# Mutations at the interface between a nanobody and a cupredoxin-like domain

Target, a cupredoxin-like domain-containing protein from Actinomycetes: MALELAGSPWAASRVAQTVGFSGAPADVAAATVVGGQQMAVITARTGSYSPENVQVRSGVPTTLVVQSVGAQGCVRSFVIRGEQKVLPVHGETRVELGVLQPGRLDYACGMGMYTGVITIV

Starting nanobody: QVQLQESGGGSVQAGGSLTLSCAASGYTSGLILMGWFRQAPGKENEGVAAIWADGGFTTYADSVKGRFTISRDNAKDTVYLRMNSLKPEDTAIYYCASRIYNPATGRSELYWGQGTQVTVSS

The site combined target strand residues, including Val79, Glu83, Arg104, Asp106 and Thr115, with loops carrying Glu52, Gly82 and Gly110 to Met113. Initially, the binder's CDR2 lay against target Val79, its CDR1 met Asp106 and Gly112, its framework covered Met111 and Met113, and its CDR3 reached from Gly112 to Glu52.

Numbering is sequential along each chain rather than by an antibody scheme, and all mutations were in the binder. Every structure and binding outcome was computed, and none was measured.

## The CDR2 edge

Step 1 introduced D54E in CDR2 and gave a better predicted binder than the starting design. Binder Asp54 had only grazed target Gly82, and the longer Glu54 found no stable partner. The pose shifted, and binder Arg99 stopped packing against target Gly112. The contacts did not explain the gain, but the variant became the running best.

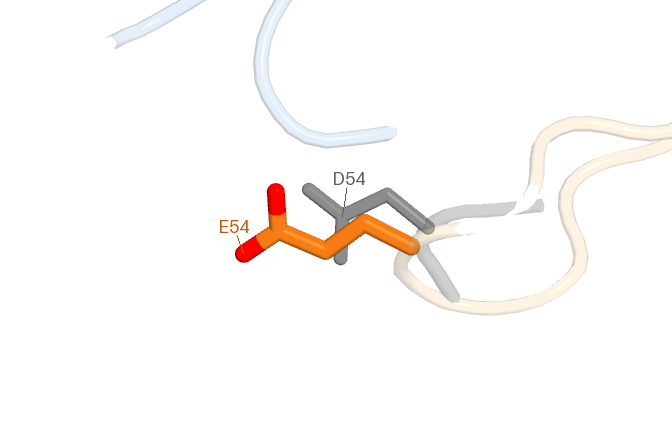
D54E, with the old side chain gray and the new one orange; target residues, blue in close-ups, are too distant to be drawn here. The close-ups each come from a single predicted structure, whose polar contacts are dashed; the text follows the consensus of the predictions, so the two can differ.

## Binder positions 30, 52 and 108

Step 2 paired G30I in CDR1 with S108K in CDR3, producing a much poorer predicted binder. Binder Gly30 had lain at the fringe of target Arg104, and binder Ser108 had hydrogen-bonded to target Thr115. The variant could not be placed reliably, so its contacts were unknown. Added bulk at either position may have interfered, and both mutations were dropped.

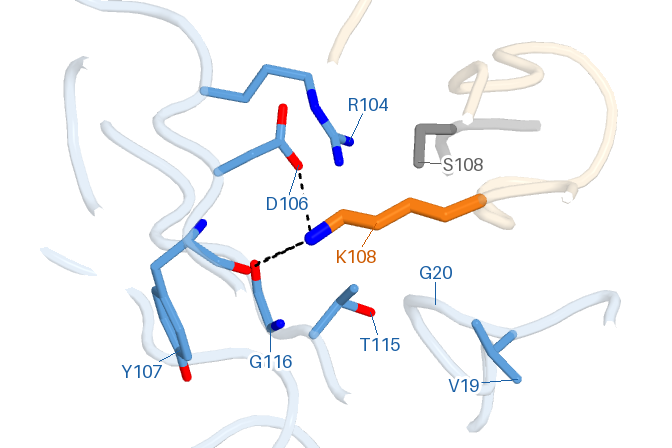
S108K, with target residues including Asp106, Tyr107 and Thr115.

Step 3, W52I in CDR2 with S108K, also yielded a much poorer predicted binder and was discarded. It removed the Thr115-facing serine along with an aromatic ring that had rested on target Val79, Tyr107 and Ala108. No dependable pose emerged. S108K was common to both setbacks but was never tested alone.

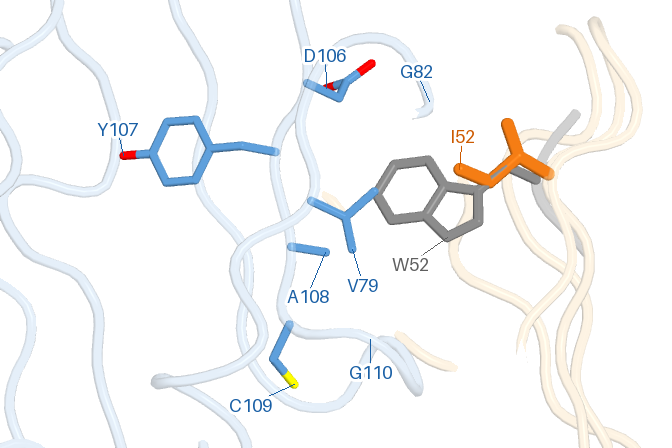
W52I laid onto the earlier pose, with target Val79, Tyr107 and Ala108.

## CDR3 along the target strands and Gly112 loop

In step 4, the CDR3 mutations Y101S and G106R made a better predicted binder. Binder Tyr101 had lain against target Arg104 and Val117, whereas the small Ser101 hydroxyl hydrogen-bonded to target Asp106. Binder position 106 exchanged a backbone hydrogen bond to target Asn53 for packing against it.

As the pose shifted, binder Leu33 reached target Met111, binder Glu54 reached target Arg81, and binder Trp52 hydrogen-bonded to the target Gly110 backbone. Binder Phe57 left target Gly82, and binder Ser108 lost its bond to target Thr115, suggesting that this bond was dispensable. Both mutations were carried forward, their separate contributions unresolved.

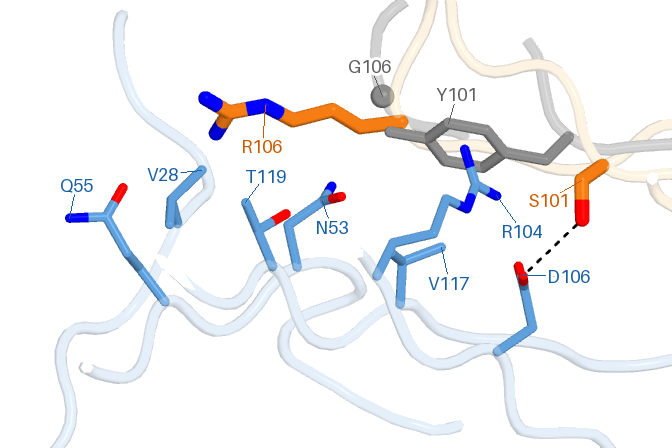
Y101S and G106R, with target Asn53, Arg104, Asp106 and Val117.

R99V in CDR3, step 5, was a much poorer predicted binder than this new running best and was rejected. Binder Arg99 had hydrogen-bonded to the target Gly112 backbone and leaned on Thr115. Valine is short and has no side-chain donor, which plausibly explained why no convincing pose remained.

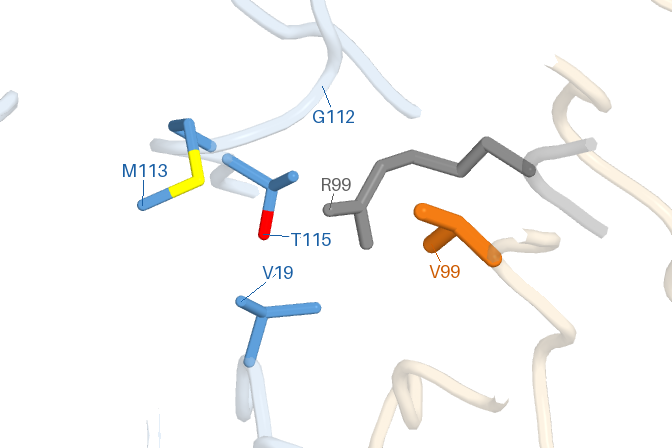
R99V, with target Gly112, Met113 and Thr115.

Step 6, S101I in CDR3, left predicted binding about the same. Isoleucine gave up the hydrogen bond to target Asp106 and packed against target Arg104. Backbone hydrogen bonding to Arg104 passed from binder Asn102 and Arg107 to binder Arg106. The gains may have offset the losses, and Ser101 stayed.

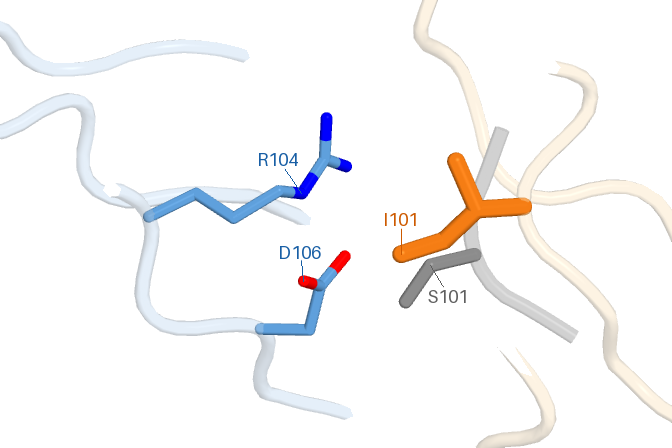
S101I, with target Arg104 and Asp106.

A much poorer predicted binder came from step 7, which combined R99S and R107A in CDR3. Besides removing the side chain that bonded to target Gly112, it removed the charge of binder Arg107, which had formed a salt bridge with target Glu52. The pose became uncertain, perhaps because the loop had lost separate polar anchors. Neither mutation was kept.

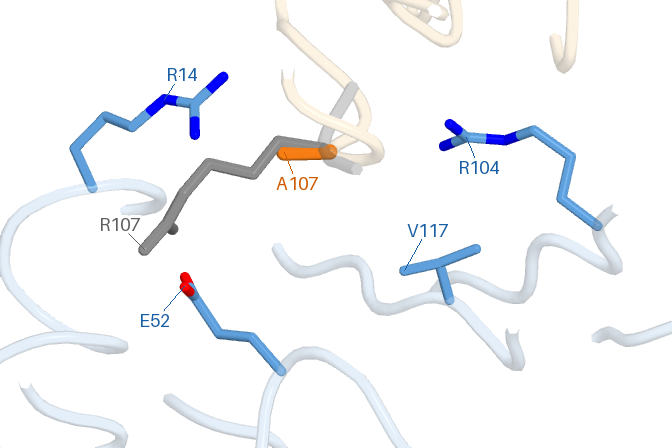
R107A, with target Glu52, Arg104 and Val117.

Step 8 joined R99K with S101G, and this too was a much poorer predicted binder. Lysine preserved the charge of the residue facing target Gly112, while glycine removed the hydroxyl bonded to target Asp106. With no reliable placement to show new contacts, the pair was set aside.

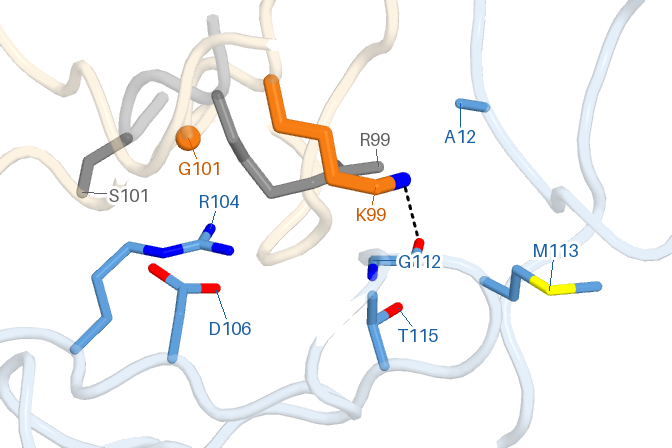
R99K and S101G, with target Asp106, Gly112, Met113 and Thr115.

Step 9 tested R99K alone and again gave a much poorer predicted binder, without a trustworthy pose. Positive charge was therefore insufficient at this position. Arginine's flat guanidinium group reaches farther than lysine's amine and presents its donors differently, which probably suited the target backbone at Gly112. This reading also fitted the valine and serine variants, and binder Arg99 was retained.

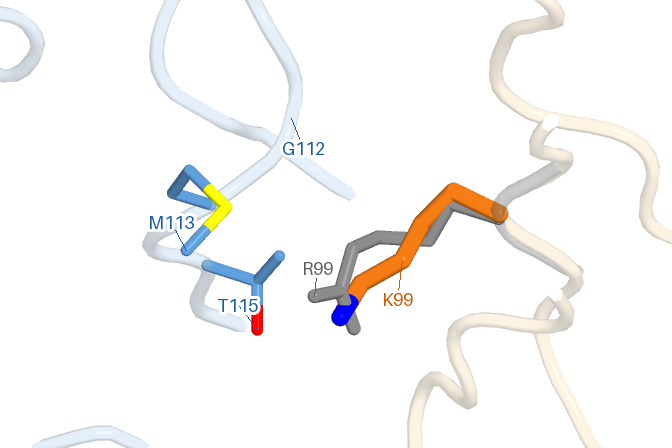
R99K laid onto the earlier pose, with target Gly112, Met113 and Thr115.

With R107N in step 10, the nanobody became a poorer predicted binder. Binder Arg107 had made a salt bridge with target Glu52 and a backbone hydrogen bond to target Arg104. Asn107 instead hydrogen-bonded to target Glu52 and Thr115. A neutral amide apparently could not make up for the lost interactions, so the running best stood.

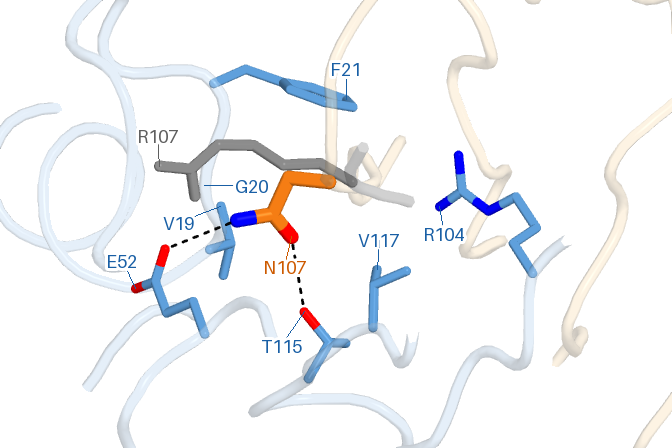
R107N, with target Glu52, Arg104 and Thr115.

## CDR2 against target Val79 to Gln84

Step 11, G55K in CDR2, produced a better predicted binder. Binder Gly55 had made no lasting contact, but Lys55 lay along target Gly82 and Glu83 and formed a salt bridge with the latter. Reaching this acidic side chain with a complementary charge likely accounted for the gain. The mutation joined the running best.

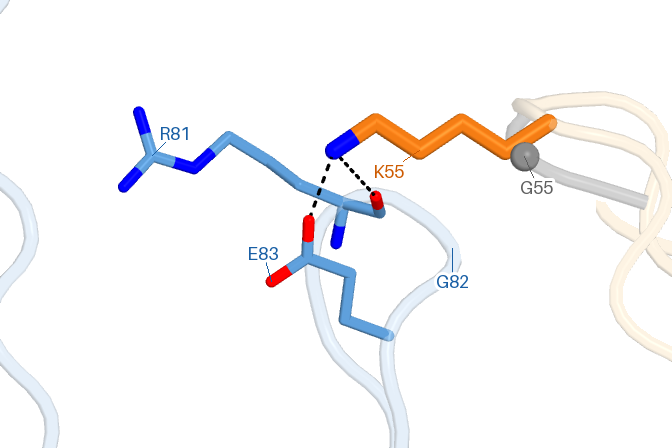
G55K, with target Arg81, Gly82 and Glu83.

The CDR2 pair W52F and F57L, step 12, also made a better predicted binder. Binder Phe52 kept the contact with target Val79, lost Ala108, and packed against Gly110, whose backbone tryptophan had hydrogen-bonded. Binder Leu57 retained target Val79 and Gln84 and added Gly82.

Nearby, binder Thr59 gained a hydrogen bond to the target Gly110 backbone while leaving Met111. Binder Glu54 reached target Gly82, binder Ser108 regained its bond to target Thr115, and binder Lys55 lost its packing with target Glu83 but kept the salt bridge. The smaller hydrophobic side chains may have fitted this surface better. Both were adopted, though neither could be credited alone.

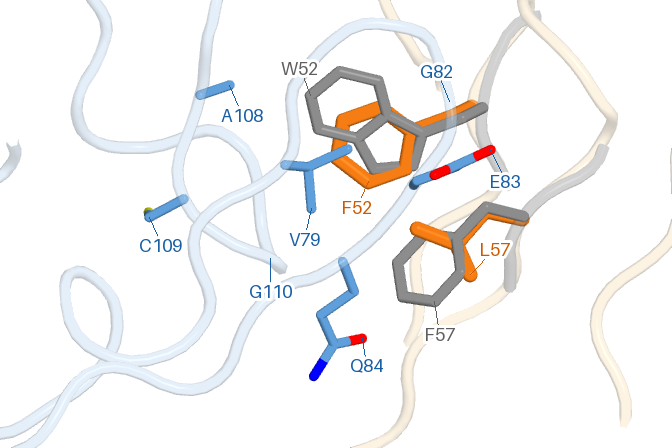
W52F and F57L, with target Val79, Gly82, Gln84 and Gly110.

## Around target Asn53 and Asp106

R106F in CDR3, step 13, was about as good a predicted binder as the running best. Phenylalanine rested against target Asn53 as arginine had, suggesting that this contact did not require a charge. Binder Arg106 remained.

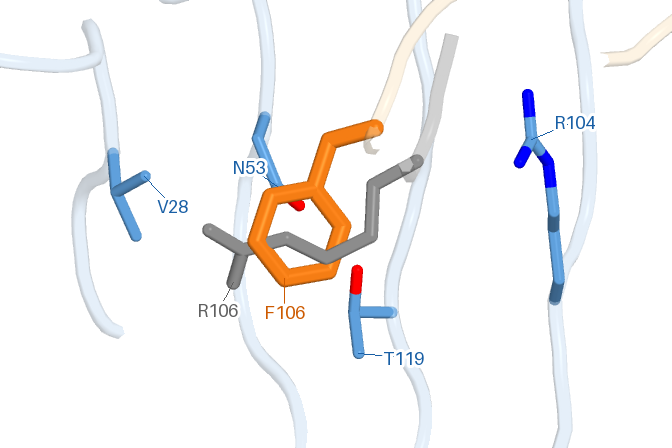
R106F, with target Val28, Asn53, Arg104 and Thr119.

Step 14 combined I32R in CDR1 with S101Y in CDR3 and gave a much poorer predicted binder. Binder Arg32 formed a salt bridge with target Asp106, which isoleucine had simply touched. Binder Tyr101 lacked serine's bond to that aspartate, instead packing against and hydrogen-bonding to target Arg104. The pose moved, breaking the backbone bonds from binder Asn102 and Arg107 to target Arg104 and the bond from binder Ser108 to target Thr115. These losses probably outweighed the new contacts, and the pair was rejected.

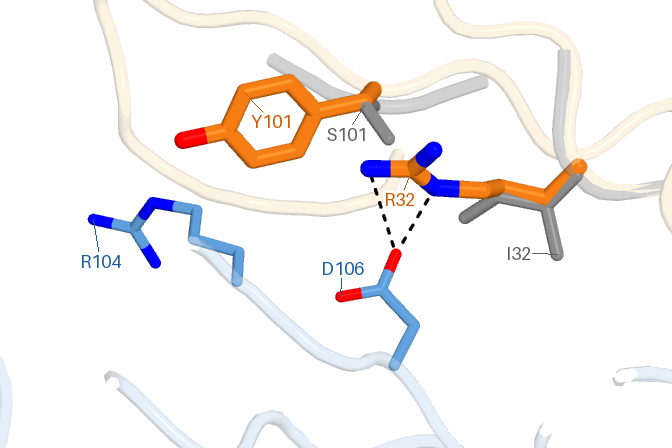
I32R and S101Y, with the old binder laid onto the new pose beside target Arg104 and Asp106.

## The Gly110 loop and the flanks of the site

In step 15, F52M in CDR2 resulted in a much poorer predicted binder. Binder Phe52 had covered target Val79 and Gly110, whereas the methionine variant had no well-defined placement. Since tryptophan had also been accommodated, this surface seemed to favor a rigid aromatic ring over a flexible hydrophobic chain. Phenylalanine was kept.

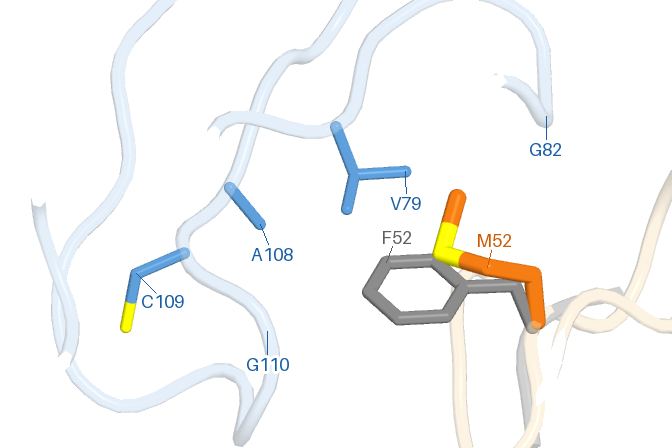
F52M laid onto the earlier pose, with target Val79, Ala108 and Gly110.

Step 16, A50W in CDR2 with S101H in CDR3, was likewise a much poorer predicted binder. Binder Ala50 had touched target Met111; Trp50 kept that contact, bonded to its backbone and reached target Trp10. Binder His101 packed against target Arg104 in place of serine's bond to Asp106. In the shifted pose, binder framework residue Phe37 lost target Met111 and Met113, and binder Asn102 lost its backbone bond to target Arg104. The bulky tryptophan may have displaced the framework, although histidine could have contributed. Neither was retained.

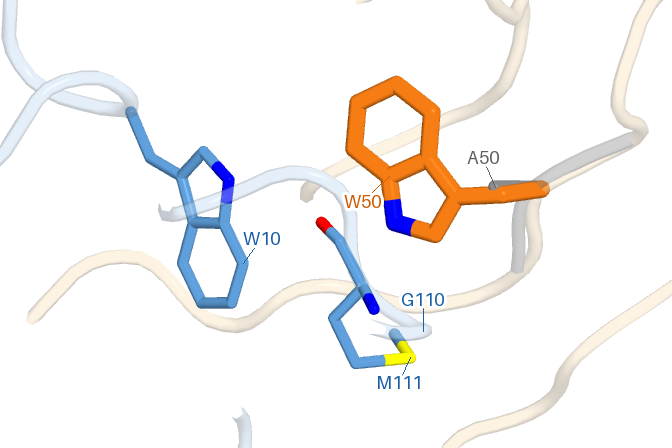
A50W, with the old binder laid onto the new pose beside target Trp10, Gly110 and Met111.

K55N in CDR2 and R106G in CDR3, step 17, together made a much poorer predicted binder. Binder Asn55 stayed against target Gly82 and hydrogen-bonded to its backbone, but the salt bridge to Glu83 was gone. Binder Gly106 only brushed target Asn53, Arg104 and Val117, where arginine had packed against Asn53. The pose changed, and binder Glu54 and Leu57 withdrew from target Gly82. Lost charge pairing, lost packing or both may have been responsible, and the running best was unchanged.

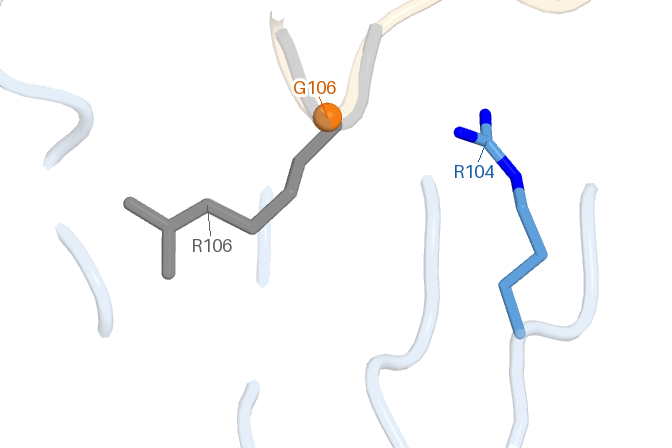
R106G, with the old binder laid onto the new pose beside target Arg104.

## The interface as a whole

The best design came from step 12 and carried W52F, D54E, G55K, F57L, Y101S and G106R. It was a far better predicted binder than the starting nanobody, with a confidently modelled interface.

Final sequence: QVQLQESGGGSVQAGGSLTLSCAASGYTSGLILMGWFRQAPGKENEGVAAIFAEKGLTTYADSVKGRFTISRDNAKDTVYLRMNSLKPEDTAIYYCASRISNPATRRSELYWGQGTQVTVSS

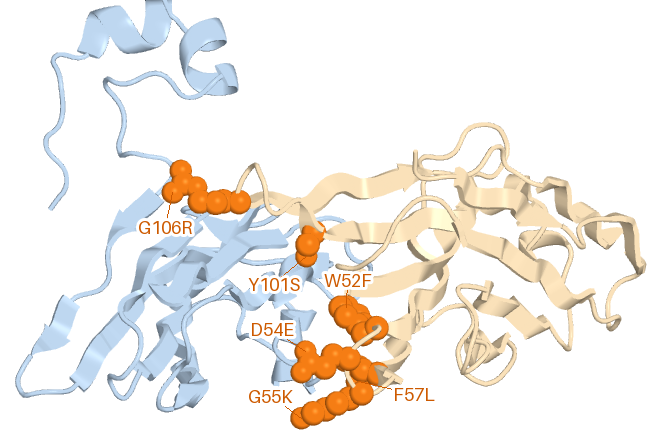
The final complex, with the target pale blue, the binder pale orange and side chains that differ from the start as orange spheres.

In CDR3, the predictions favored arginine specifically at position 99, bonding to the backbone of target Gly112 and Met113, and arginine at 107, paired with target Glu52. Binder position 101 accepted serine or isoleucine, and 106 accepted arginine or phenylalanine. In CDR2, they favored an aromatic ring at 52 against target Val79, best as phenylalanine together with binder Leu57, plus glutamate at 54 and lysine at 55, the latter facing target Glu83. Binder Leu33, Phe37 and Ala50 supplied nonpolar cover for target Met111.

The predictions argued against replacing binder Arg99, even with lysine, against a neutral residue at 107, and against removing the ring at 52. Less certainly, because these mutations came in pairs, they disfavored lysine at 108, tryptophan at 50, arginine at 32 and aromatic side chains at 101. New salt bridges or hydrogen bonds brought no net predicted benefit when the binder also lost its CDR3 backbone bonds to target Arg104 or its framework contacts with the target methionines.